User: How does this 93-residue minibinder sit on its target, a DUF2442 domain-containing protein from Coriobacteriales?

Target: MLQPRLTSVKPLDTLRLLLVYEDGDTREFDVAPYANGPWYGELADAAYFRSVRISDGGTGIEWPHGQDIAPHELHDLSKPVTQS

Starting design: SNLTKEEIKKGKEILKGMDKYDQLKMLIYLLIEYLGGFGKMDRLLEELEENGEEAIDITLEKLEELFKKIMEQIKDEEVEKIFEKMFEIIKNN

This is the structural model for those sequences.
């Protein structure tokens, strides 16, 4: 099964991300549960958190030092955002 | 939620008593617990479980490459050496 592709990832306040997928599906994802430990704890730094980018392949996200969030988790655990 | 150095050292001793397949699974679990969650390592574990013992060597190779890159960023030499010993134990089993 193909994972949906992202067209945009925008960091929001309080470790949240705005995700826009190819078909216009727009979702909000909470990164806070991931932002702990010796490696992922770095995500709690606001400047570093904002450096997020869409990963190679276009379905997931990652930060410059290699922290990622799996495409399945990103899509399934995000919450739709009403746009009308 | 994060493992302490003492917990990692204890994991290394427990690992010595396992067969190679279970050793690799345990090493992946220890790394996931220490690092705080990581989609690429979760995927490696899934691939190992789907393919069984045939996937041990390729999974070990991929895991070690990933581990080295991550530890360059964390720069905790004591923890790195403990995990390196676990890799050596598995390779020699």
């Amino acid at each position: 099964m193909l994972q949906p592709r992202l067209t945009s990832v925008k960091p929001l306040d309080t470790l949240r991300l705005l995700l826009v997928y190819e078909d216009g599906d727009t979702r909000e994802f909470d990164v806070a549960p991931y932002a702990n430990g010796p490696w992922y704890g770095e995500l709690a730094d606001a400047a570093y958190f904002r450096s997020v980018r869409i990963s190679d392949g276009g379905t997931g996200i990652e930060w410059p030092h290699g922290q990622d969030i799996a495409p399945h988790e990103l899509h399934d655990l995000s919450k739709p955002v009403t746009q009308s | 939620s994060n493992l302490t150095k003492e917990e990692i050292k204890k994991g290394k001793e427990i690992l010595k008593g396992m067969d190679k397949y279970d050793q690799l699974k345990m090493l992946i679990y220890l790394l996931i617990e220490y690092l705080g969650g990581f989609g690429k390592m979760d995927r490696l574990l899934e691939e190992l479980e789907e393919n069984g013992e045939e996937a041990i060597d390729i999974t070990l190779e991929k895991l070690e490459e990933l581990f080295k890159k991550i530890m360059e960023q964390i720069k905790d030499e004591e923890v790195e050496k403990i995990f390196e010993k676990m890799f050596e134990i598995i390779k020699n089993n």

Expert: All structures and outcomes here are predicted, not measured. Binder L35, F38, I70 and I74 gather around target W39, while binder N2 and Y34 rest on target P38. On binder helix 3, the G39 backbone hydrogen-bonds to target D68, and K40 forms salt bridges with target E62 and D68. This design is our initial template, the running best against which each candidate is judged.

User: What about F38I in the binder's loop and I74W in helix 4? Both old residues touch target W39, and F38 also meets target Y40 and D68.

Expert: Predicted affinity falls sharply, and no reliable pose emerges. Tryptophan may crowd target W39, though neither change is isolated.

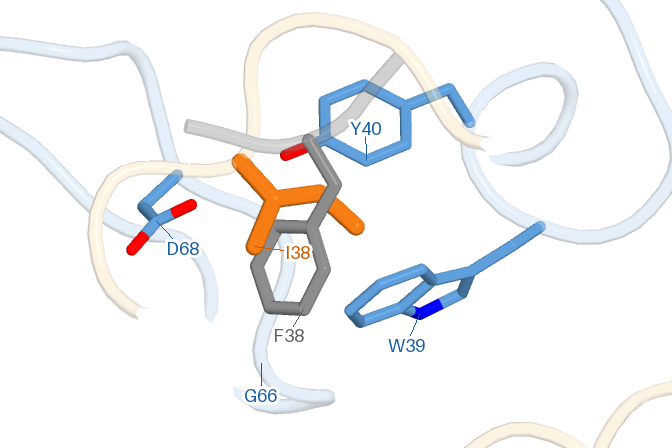
F38I near target W39, Y40 and D68, with the old side chain gray, the new orange and target residues blue. Throughout, dashed lines are the polar contacts of just the one model drawn; a bond that most other predictions lack is treated as absent in the text.

User: And G37F with Q73L? The G37 backbone hydrogen-bonds to target Y40, and Q73 to target H65.

Expert: This candidate ranks lower, its placement uncertain. Leucine cannot make glutamine's hydrogen bond, and the loop may need glycine's flexibility.

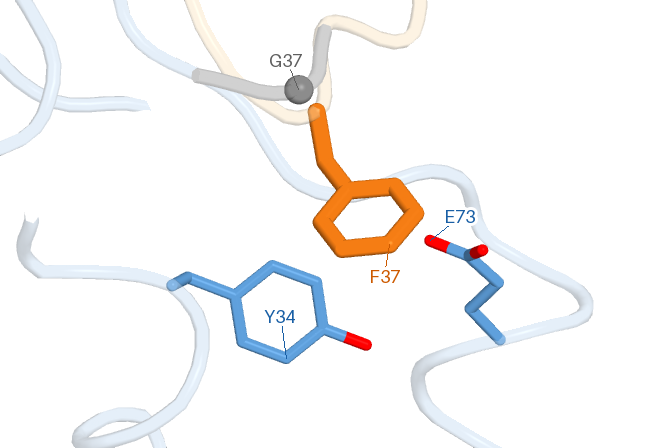
G37F beside target Y34 and E73.

User: Suppose F38L and Q73M join R43Y, where helix 3 grazes target P71?

Expert: The set is expected to hurt. Without a dependable pose, contacts cannot say why.

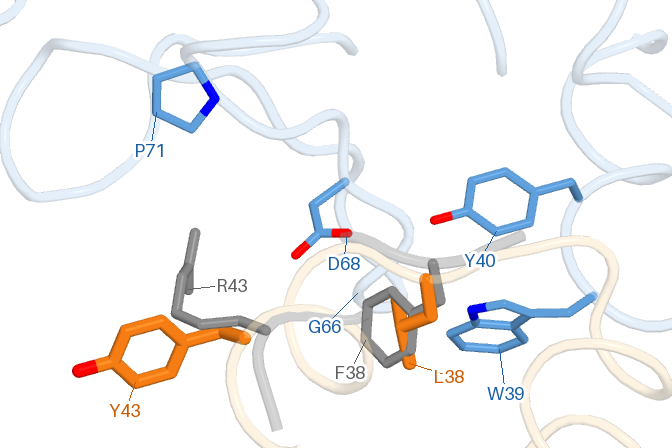
F38L and R43Y near target W39, Y40, D68 and P71.

User: How about N2P, beside target P38, and F38S, removing the ring against target W39?

Expert: Predicted affinity is about unchanged, so the template stays. Proline contacts target G37 and P38, while serine only brushes the ring's former partners. Either the ring is dispensable or proline compensates.

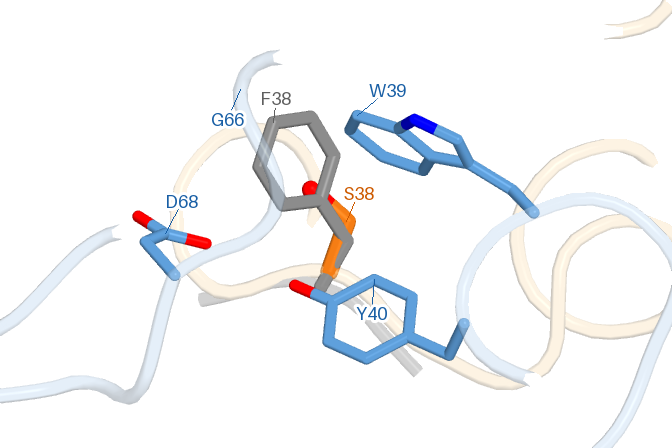
F38S beside target W39, Y40 and D68.

User: What of Y34W, K40Y and Q73L, at the contacts with target P38, the E62/D68 pair and H65?

Expert: The calculation strongly disfavors them and settles on no pose. Losing the positive charge that faces both acids is a plausible cause.

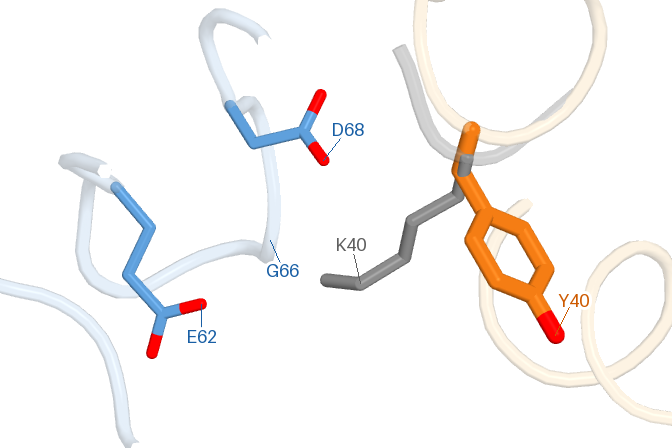
K40Y overlaid on the earlier pose, near target E62, G66 and D68.

User: Consider L35E, G36D and R43I. L35 lies against target W39, and the others skim target Y40 and P71.

Expert: They rank far lower, with no clear docking. New acids probably suit neither the target's tryptophan nor its nearby carboxylates.

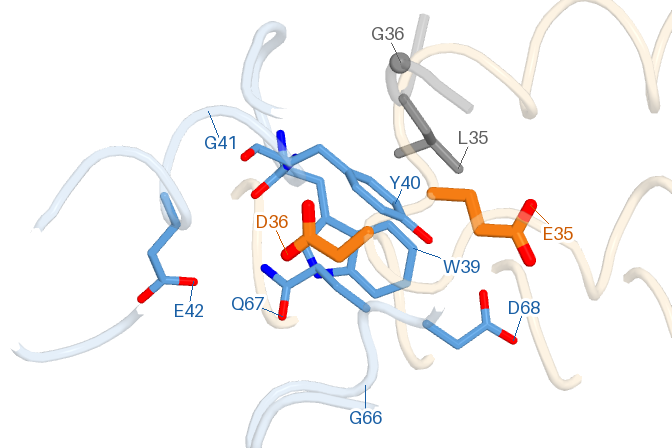
L35E and G36D overlaid on the earlier pose, near target W39, Y40, E42 and D68.

User: And S1P, Y34S and G36S? Of these, only Y34 has a firm contact, with target P38.

Expert: Predicted affinity falls, and the pose is unresolved. Serine likely cannot cover the target's proline as an aromatic ring does.

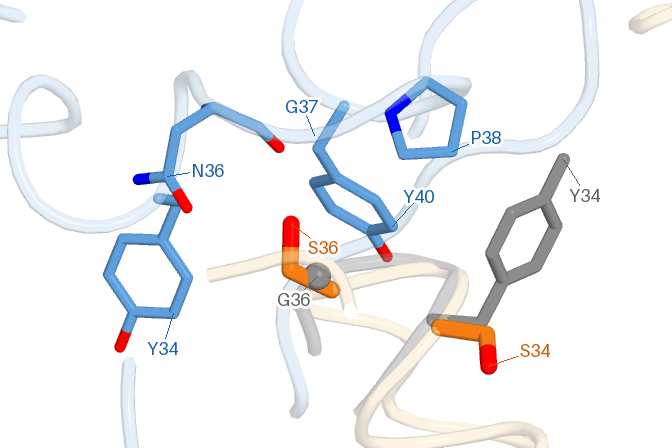
Y34S and G36S overlaid on the earlier pose, near target P38 and Y40.

User: What happens with G39I and I70Y, where the template meets target D68 and W39?

Expert: They are expected to hurt badly. No trustworthy complex forms; perhaps branched isoleucine strains the start of helix 3, or tyrosine crowds target W39.

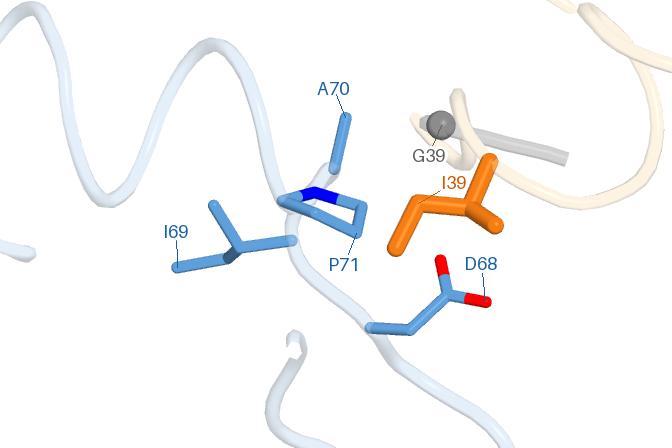
G39I beside target D68, A70 and P71.

User: How about N2R, Q73H and I74V, at the contacts with target P38, H65 and W39, respectively?

Expert: The modelled interface improves, making this the template. Arginine stays on target P38, histidine touches target W39 and H65, and valine meets target P38 and W39. Binder K40 gains a hydrogen bond to the target G66 backbone. Helix 4 may now fit more snugly.

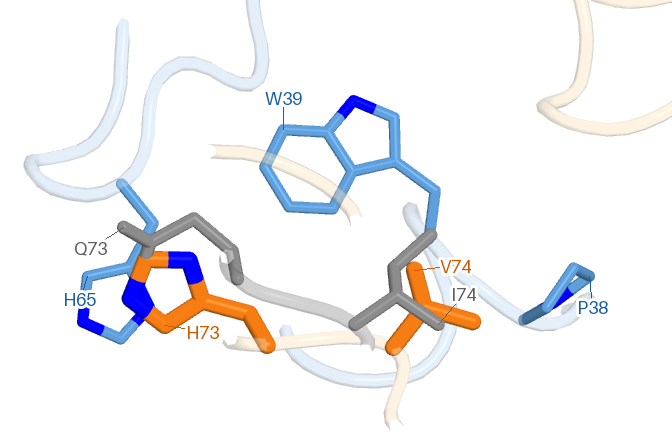
Q73H and I74V near target P38, W39 and H65.

User: Then G37I, F38I and V74W? G37 skims target Y40, F38 touches target W39 and D68, and V74 meets target P38 and W39.

Expert: This candidate ranks much lower and lacks a credible pose. Added bulk at binder positions 37 and 74 may again obstruct the fit.

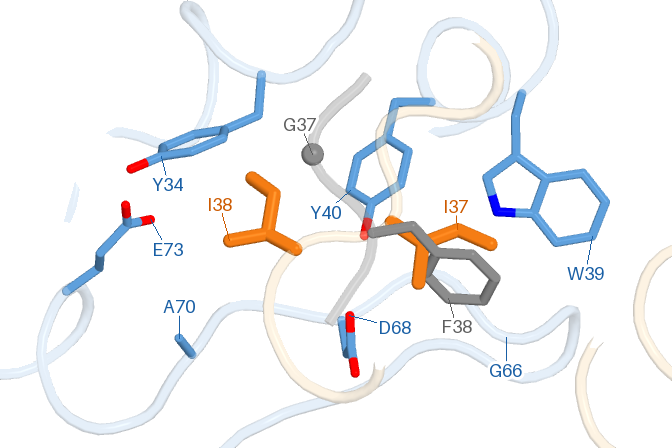
F38I and G37I near target W39, Y40 and D68.

User: What about G17S and E33A, neither in steady target contact, with G39N at the backbone bond to target D68?

Expert: Predicted affinity rises, and all three enter the template. Asparagine keeps that bond and lies against target D68 and A70, while binder F38 reaches target Q67. The added packing probably helps, though the other changes could contribute.

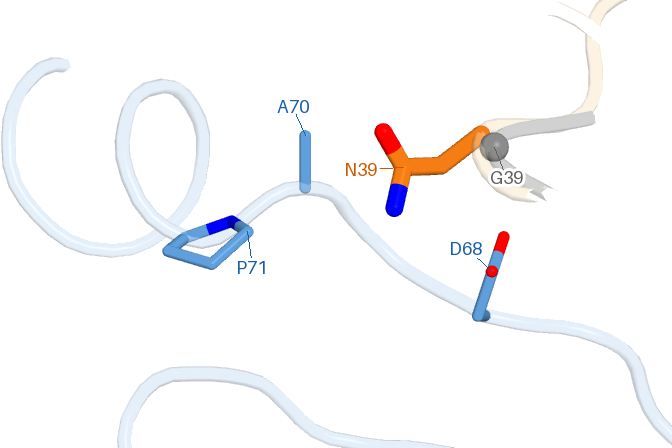
G39N beside target D68, A70 and P71.

User: Suppose N39G and V74I restore the original residues by target D68 and W39, while H73R replaces the ring against target W39 and H65?

Expert: The modelled interface deteriorates markedly. Arginine retains both partners and hydrogen-bonds to target H65, but glycine keeps only its backbone bond, and binder F38 loses target W39 and Q67. Lost packing seems to outweigh the new bond.

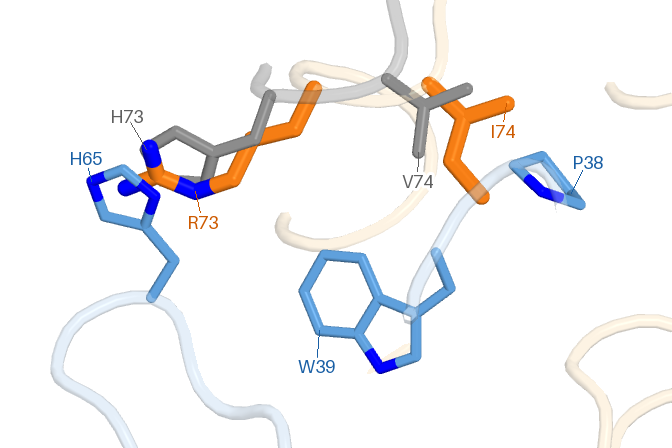
H73R and V74I near target P38, W39 and H65.

User: And Y34E, F38I and I70F? Y34 covers target P38, and the other two flank target W39.

Expert: They are heavily disfavored, with no convincing placement. Glutamate is probably a poor cover for proline, and the tryptophan's surroundings change too.

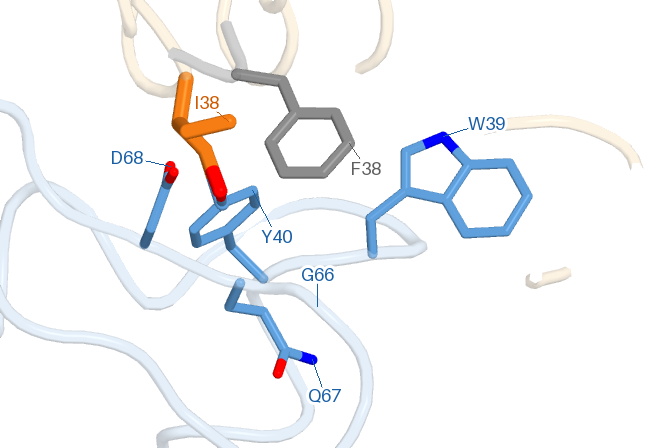
F38I near target W39, Y40, Q67 and D68.

User: What of R2K and N39Y? R2 currently has no steady partner, and N39 touches target D68 and A70.

Expert: The pair ranks higher and becomes the template. Lysine hydrogen-bonds to target N36. Tyrosine preserves the backbone bond and spans target A70 and P71, a nonpolar patch that plausibly suits its ring.

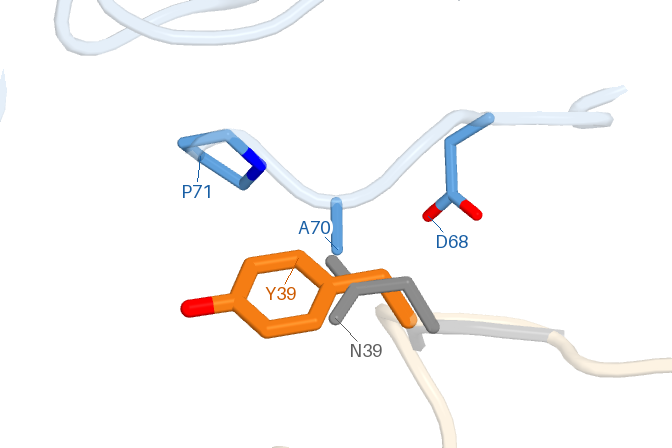
N39Y beside target D68, A70 and P71.

User: How do K2Q and F38E fare? K2 bonds to target N36, and F38 contacts target W39, G66 and D68.

Expert: Predicted affinity drops steeply, leaving the pose undetermined. Glutamate may be repelled by target D68.

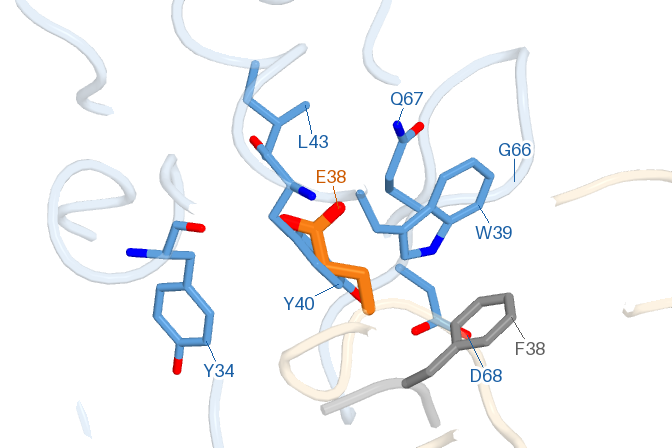
F38E overlaid on the earlier pose, near target W39, Y40 and D68.

User: Consider Y34T, L35P and K40T, at the contacts with target P38, W39 and the E62/D68 pair.

Expert: These rank far lower, without a reliable complex. Proline may distort helix 2, and threonine cannot form lysine's salt bridges.

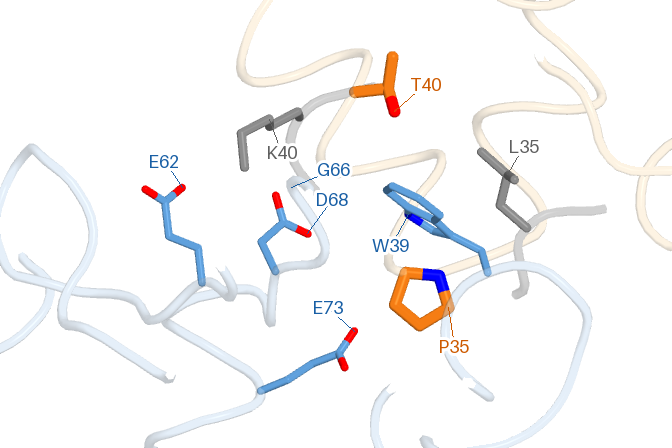
K40T and L35P overlaid on the earlier pose, near target W39, E62 and D68.

User: And Y34G, G36I and H73T? Y34 rests on target P38, G36 grazes target Y40, and H73 spans target W39 and H65.

Expert: The calculation strongly disfavors them. Binder position 34 loses contact, isoleucine still only skims target Y40, and threonine keeps target W39 but trades target H65 for E42. Removing both rings likely costs packing.

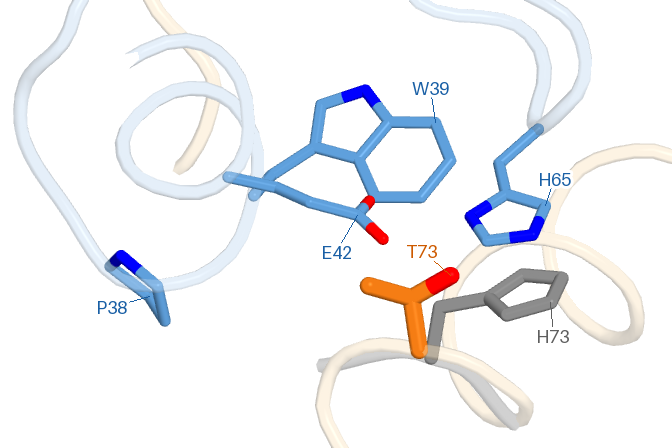
H73T near target W39, E42 and H65.

User: What about K2R, at the bond to target N36, and F38P, replacing the ring against target W39, G66 and D68?

Expert: Together they are expected to help, and both join the template. Arginine lies along target N36, G37 and P38, hydrogen-bonding to that asparagine's side chain and backbone. Proline makes only glancing contact, but may stiffen the loop. Their contributions cannot be separated.

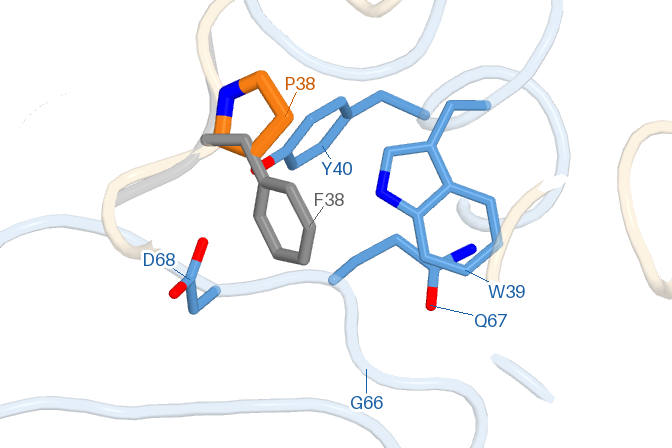
F38P beside target W39, Y40 and D68.

User: Which design ranks highest overall?

Expert: That latest template, which ranks far above the start and carries N2R, G17S, E33A, F38P, G39Y, Q73H and I74V.

Final design: SRLTKEEIKKGKEILKSMDKYDQLKMLIYLLIAYLGGPYKMDRLLEELEENGEEAIDITLEKLEELFKKIMEHVKDEEVEKIFEKMFEIIKNN

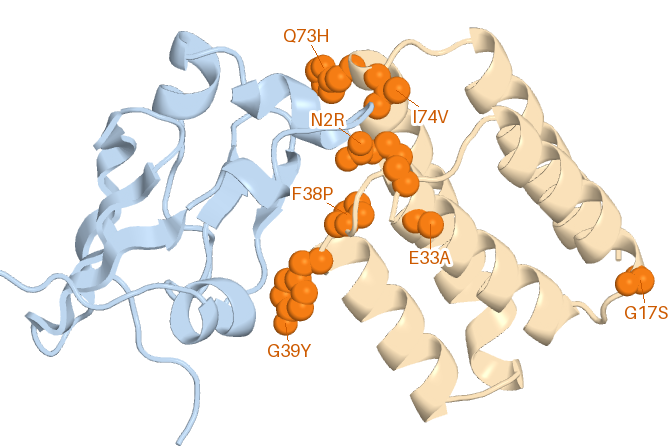
The final complex, target pale blue and binder pale orange, with side chains that differ from the start as orange spheres.

User: So what does this target want from a binder?

Expert: The predictions favor enclosing target W39 and P38 with aliphatic side chains at binder positions 35, 70 and 74, tyrosine at 34 and histidine at 73. They also favor binder K40 facing target E62 and D68, binder Y39 over target A70 and P71, and binder R2 along target N36. Binder position 38 need not be aromatic.

They disfavor candidates with acids at binder positions 35, 36 or 38, aromatics at 70 or 74, or replacements for binder Y34, G36, G37 or K40. Because changes always come in groups, each single-position preference remains an inference.